# Reading the interface of a minibinder against a YlxR domain-containing protein

The target is a YlxR domain-containing protein from Actinomycetes.

Target sequence: MSGRTRVRACPQRTCVGCRKRSDKPDLLRVVQSGGHCVPDLRGTLPGRGAYVHPTSFCLDQAVRRRAFNRAFRGPGPFDVTEVRRQLEQIDHAEP

Starting binder sequence: SLRQLMRQIRRTRKRIRRAIKKGKVRKAQRLIRRLKRLARAAQKAHAAARDLSDDASRLVRLAIMNAKNDIEHWEGLVAALQ

Predicted starting complex, target first:
Amino acid sequence: MSGRTRVRACPQRTCVGCRKRSDKPDLLRVVQSGGHCVPDLRGTLPGRGAYVHPTSFCLDQAVRRRAFNRAFRGPGPFDVTEVRRQLEQIDHAEP
Amino acid sequence: SLRQLMRQIRRTRKRIRRAIKKGKVRKAQRLIRRLKRLARAAQKAHAAARDLSDDASRLVRLAIMNAKNDIEHWEGLVAALQ
């Protein structure tokens, strides 16, 4: 009986900032390139991805917890400047 | 309209951030309730929109989810201040 309203199995990922699971399309995929975190809005860039809610709170938590170092298996530092710029673009989105 | 709702969401989120920074708990709570209504309305309007490009639709969807995620975190933060 319970579960009939959960017909569709959406791929889920864990936000590396707040550690909560969300549907993959609701998260921003981030990849590493040359010591930089690169936002991957379309999900098409090659490489290992880390997923984060597209908000400053979760990005800041991910940086504080060194989550990108764990996700990318490297010492860092991993520069998040481009990811912050993407968040500004999302915040100002208009139809 | 969806465009107007997105602008109101952006403005309301800025006001919440300022209210929390200044410790104005009751104002933040009122603005969070407003943001909840705006996010629900924007989600409904986005679902009804037929002529958005794929890129525009994705950015709008993420912005709505951004607002919903912020509501959750801000409600927790405000409750801890009380």

Every structure and binding outcome here comes from computation, not from experiment.

## Helix 3 and the target's tail

How does the starting binder fare with D54E, a change at a helix 3 position that has no steady contact with the target?

Result: The mutant scores below the start, which remains the running best. It has no reliable placement on the target, and the contacts do not explain why.

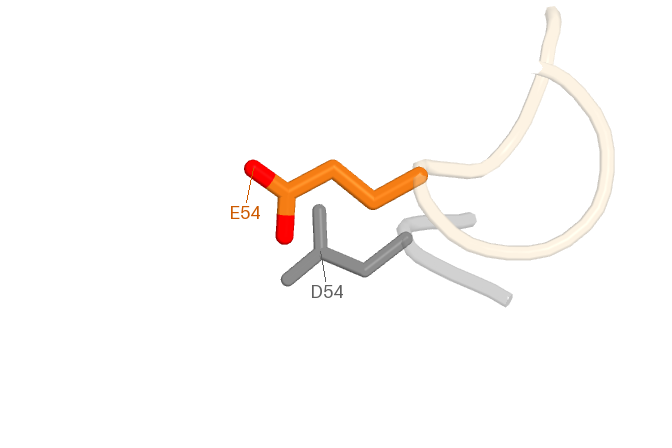
D54E is shown with the old side chain in gray and the new in orange; target residues, blue in other close-ups, are too distant to be drawn. Here and below, any dashes link polar atoms that lie close in one sampled model; the description keeps to bonds found in a majority of the models.

What happens with A63K, N66F and N69F? Binder A63 touches target I90, N66 hydrogen-bonds to target D91 and the P54 backbone, and N69 rests against target H53 and T55.

Result: The calculation disfavors the trio and leaves its position uncertain. Larger side chains may crowd this patch, though no single change can be blamed.

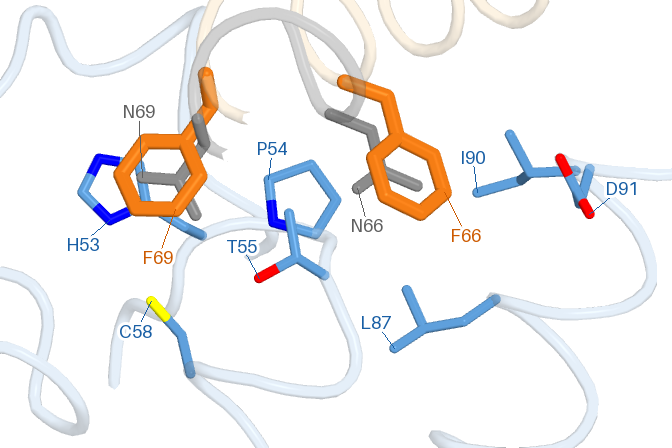
N66F and N69F appear with target H53, P54, T55, I90 and D91.

What do R3N, R58W and L59T do together? Binder R3 forms a salt bridge with target E94 and hydrogen-bonds to the P95 backbone, while R58 and L59 touch target L41.

Result: A large predicted loss follows, with no dependable pose. Removing the charge at position 3 may contribute, as may reshaping the contact with target L41.

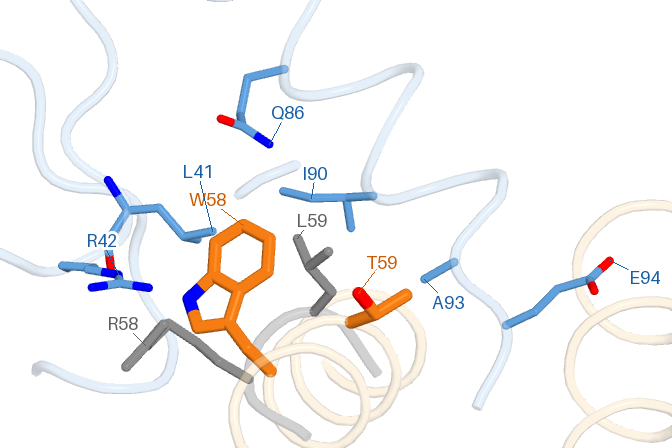
R58W and L59T are overlaid on the earlier pose, near target L41, R42 and I90.

## Helix 1 and the flanking contacts

How does R13Y fare, given that R13 on binder helix 1 forms a salt bridge with target D91?

Result: It scores far below the running best and cannot be placed with confidence. Tyrosine is uncharged, so losing the ion pair is the likely cause.

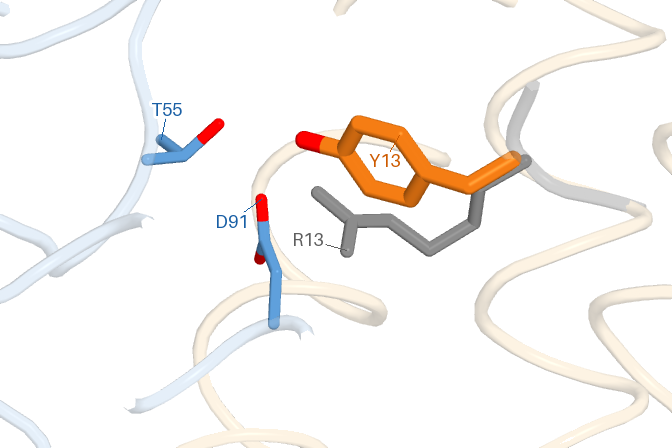
R13Y is overlaid on the earlier pose beside target T55 and D91.

What follows from L2E, D55F and R58K? Binder L2 touches target P95, D55 pairs with target R42, and R58 lies on target L41, close to the like charge of target R42.

Result: The modelled interface deteriorates, and the new contacts are uncertain. Losing a nonpolar contact at position 2 or the acid at 55 could each matter.

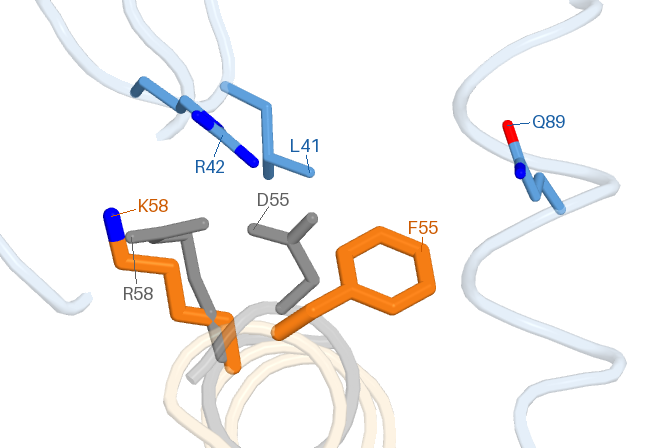
D55F and R58K are overlaid on the earlier pose with target L41, R42 and Q89.

Where does N69E rank, replacing the binder asparagine that lies against target H53 and T55?

Result: It scores below the running best, with no trustworthy pose. This spot may be poorly suited to a negative charge.

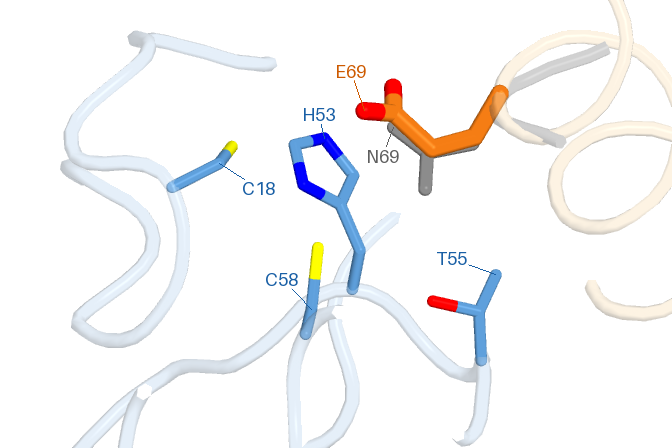
N69E is shown among target C18, H53, T55 and C58.

What about R30I, L52M and H73E? R30 on binder helix 2 has no steady target partner, loop residue L52 touches target P95, and H73 on helix 3 meets target F57.

Result: This mutant is a predicted loss, and its placement is unresolved. Glutamate may be a poor neighbor for the aromatic ring of target F57, but that change is not tested alone.

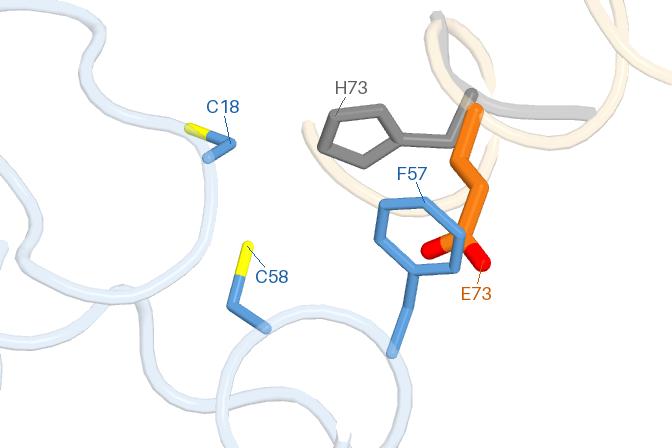
H73E is overlaid on the earlier pose near target C18, F57 and C58.

How does L2Y fare where the binder's leucine rests on target P95?

Result: The calculation strongly disfavors it and settles on no reliable pose. The proline contact may suit a compact aliphatic side chain better than a bulky ring with a polar tip.

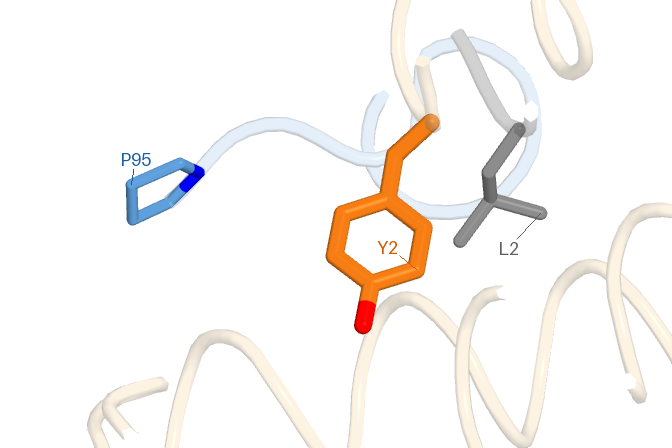
L2Y is shown beside target P95.

What does R3K do at the binder arginine that pairs with target E94 and both touches target P95 and hydrogen-bonds to its backbone?

Result: The predicted loss is large, and no new contacts can be assigned. Charge alone seems insufficient here: arginine's broad guanidinium group can probably engage both target residues in a way lysine cannot.

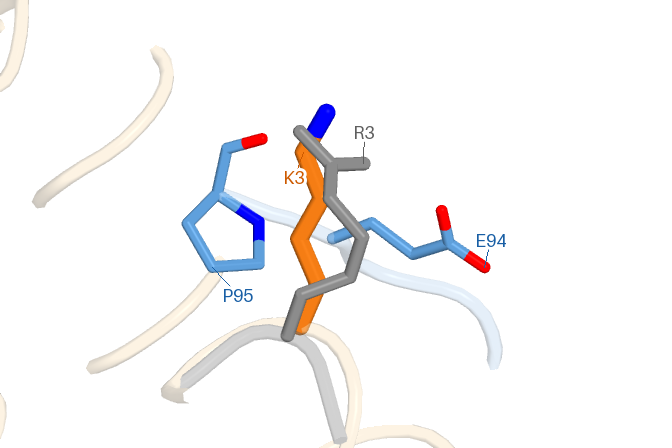
R3K is overlaid on the earlier pose with target E94 and P95.

## Around target L41, I90 and D91

How do R58P, L59F and H73F fare, when binder R58 and L59 lie against target L41 and H73 against target F57?

Result: The mutant scores far below the running best, without a credible placement. Proline lacks the backbone NH that a helix uses and may distort helix 3, although the two new rings could also contribute.

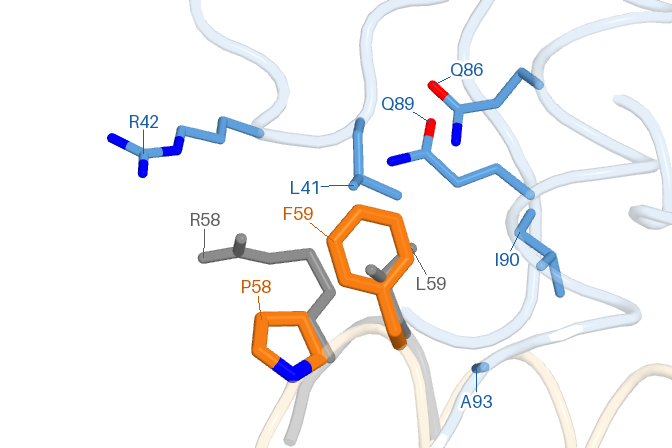
L59F and R58P are overlaid on the earlier pose near target L41, R42 and I90.

What happens with R13K, at the binder's salt bridge to target D91?

Result: The calculation favors it, and this mutant becomes the running best. K13 keeps the salt bridge, while binder N66 loses its hydrogen bond to the same aspartate. The shorter lysine may fit this ion pair better, though the contacts alone do not explain the gain.

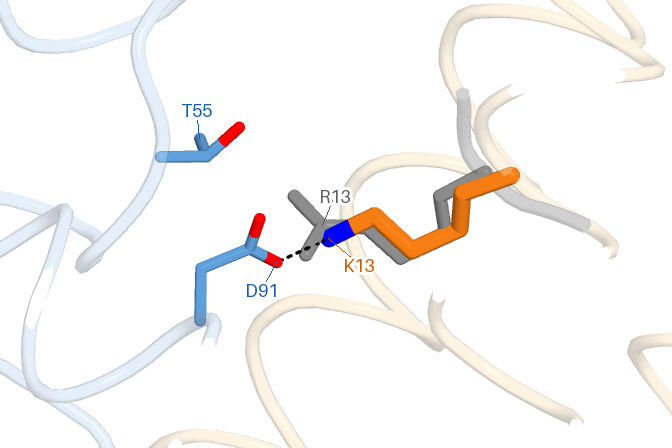
R13K is shown with target T55 and D91.

With K13 carried forward, what do V60F, A63L and M65E do? Binder V60 touches target P95, A63 meets target I90, and M65 lies against target D26.

Result: The modelled interface deteriorates sharply, leaving the pose in doubt. E65 may repel target D26, and the larger residues at 60 and 63 may lack room.

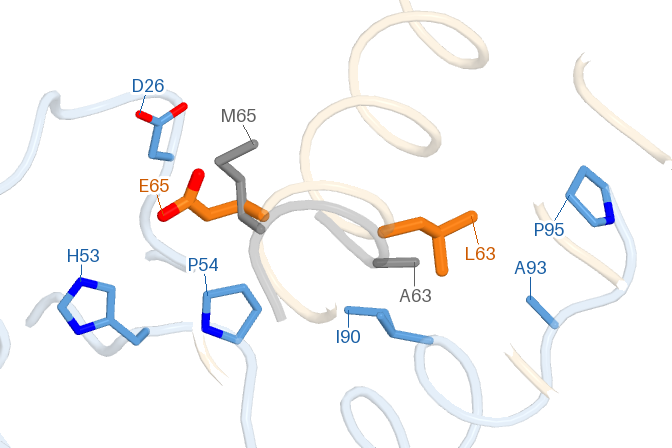
M65E and A63L appear with target D26, H53, P54, I90 and P95.

How do K13Y, L59F and N66L compare with the running best? Binder K13 pairs with target D91, L59 touches target L41 and I90, and N66 hydrogen-bonds to the target's P54 backbone.

Result: They bring a large predicted loss and no dependable placement. Tyrosine at 13 is costly even alone, so the missing charge probably contributes. Leucine at 66 also has no side-chain hydrogen-bond donor.

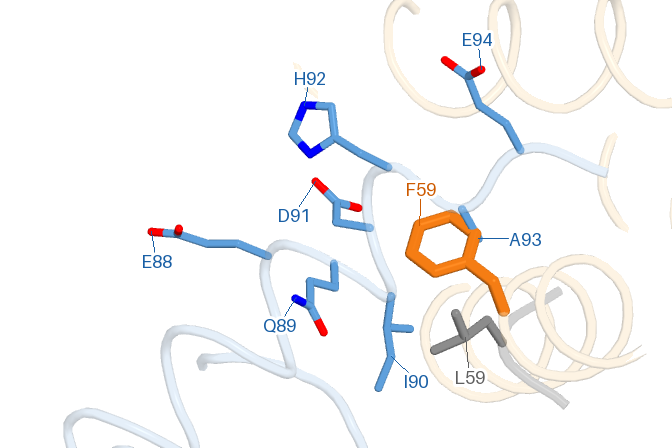
L59F is overlaid on the earlier pose beside target Q89, I90, D91 and A93.

## The middle of helix 3 and its neighbors

What follows from R58K, R61P and L62Q? In the running best, R58 touches target R42, R61 forms a salt bridge with target D26, and L62 sits against target P54 and I90.

Result: The combination is strongly disfavored by the calculation, and its contacts cannot be read reliably. A proline within the helix, a lost ion pair and a polar group in a nonpolar patch are all plausible causes.

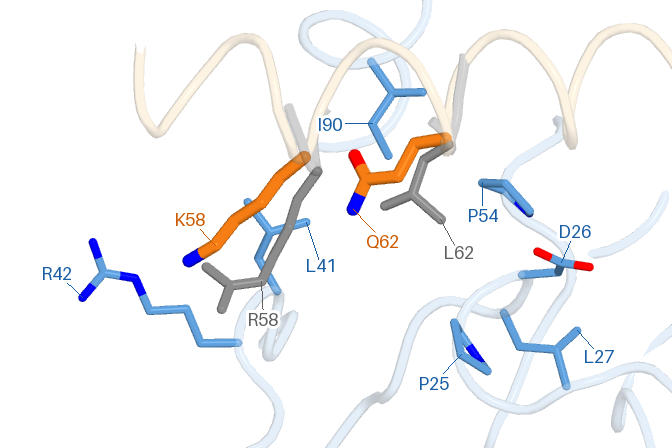
L62Q and R58K are overlaid on the earlier pose among target D26, L41, R42, P54 and I90.

How does K13Q fare, placing an amide where the binder's lysine pairs with target D91?

Result: It scores far below the running best, with an uncertain pose. Glutamine can hydrogen-bond but cannot form a salt bridge, which suggests that this position needs a positive charge.

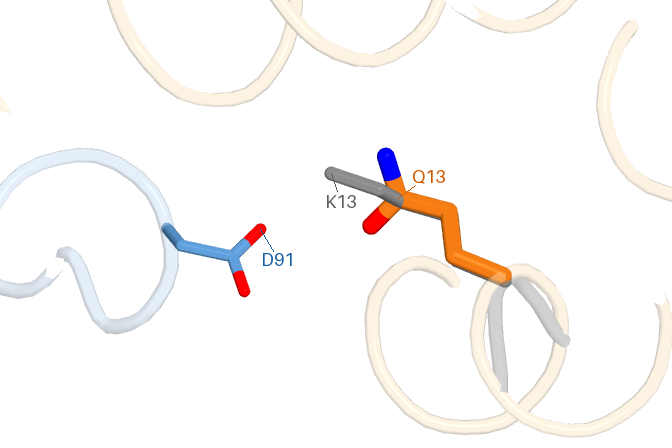
K13Q is overlaid on the earlier pose beside target D91.

What do K13R, D55S and L62M do together? Binder K13 and D55 pair with target D91 and R42 respectively, and L62 touches target P54 and I90.

Result: The modelled interface deteriorates, so the R13K mutant remains the running best. R13 still pairs with target D91, and binder N66 regains its hydrogen bond there. M62 touches target L41 as well as P54 and I90, but S55 has no steady partner. The lost salt bridge and the return to arginine may both contribute.

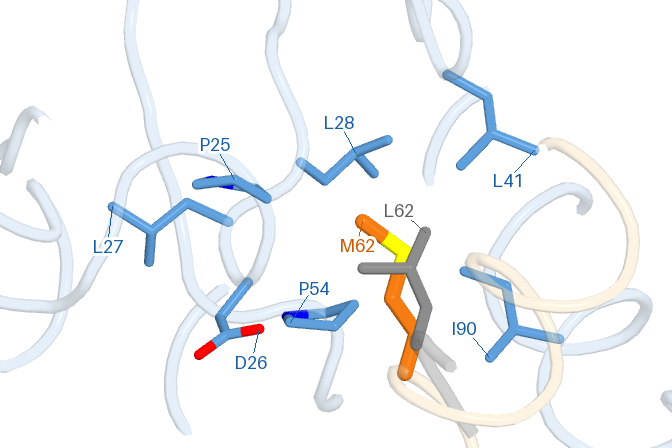
L62M is shown among target L27, L41, P54 and I90.

Where does the mutant with N66S, N69H and L77K rank? Binder N66 touches target P54 and hydrogen-bonds to its backbone, N69 rests on target H53 and T55, and L77 has no steady target contact.

Result: It is a large predicted gain and becomes the running best. S66 preserves both interactions with target P54, while H69 still touches target H53 and T55 and adds a hydrogen bond to H53. K77 has no steady partner. Nearby, binder L62 now reaches target L27, and M65 reaches target H53. The smaller serine and the new hydrogen bond may let helix 3 settle more snugly, but no change is isolated.

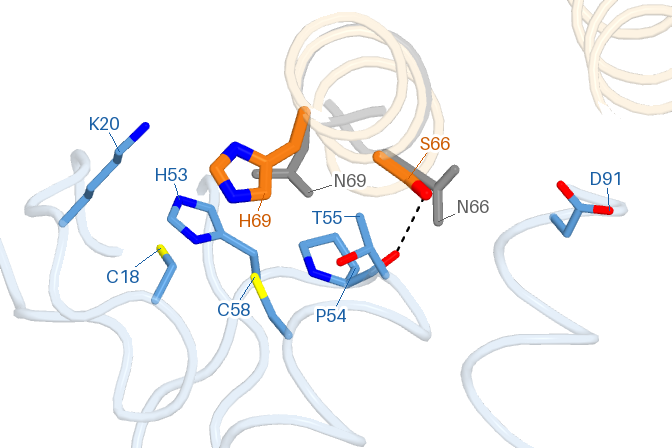
N69H and N66S appear with target H53, P54, T55 and D91.

## The whole interface

The overall best design carries R13K, N66S, N69H and L77K. It scores far above the start, and its interface is predicted with confidence.

Final binder sequence: SLRQLMRQIRRTKKRIRRAIKKGKVRKAQRLIRRLKRLARAAQKAHAAARDLSDDASRLVRLAIMSAKHDIEHWEGKVAALQ

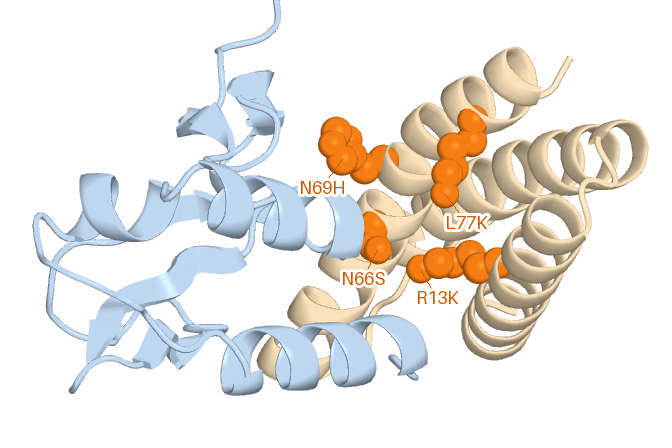
The final complex shows the target in pale blue and the binder in pale orange, with side chains that differ from the start as orange spheres.

On binder helix 1, the predictions favor positive charges facing the target's acidic tail, with a specific side chain at each tested site. Arginine is preferred at 3, beside target E94 and P95, and lysine at 13, opposite target D91. Binder R10 also pairs with target E94, while the aliphatic L2, L52 and V60 gather around target P95.

On helix 3, the favored design places nonpolar L59 and L62 and the small A63 against target I90. Binder S66 and H69, favored as part of a combined change, hydrogen-bond to the target's P54 backbone and H53. Binder D55, R61 and E72 form salt bridges with target R42, D26 and K20 respectively. R58 hydrogen-bonds to the target backbone at P25, L27 and L41, and binder H73 and W74 lie against target F57.

Single changes indicate that the predictions disfavor tyrosine at binder position 2, lysine at 3, uncharged residues at 13, and glutamate at 54 or 69. Combined changes argue, less firmly, against prolines in helix 3, bulky residues at 63 or 66, and removal of the acid at 55.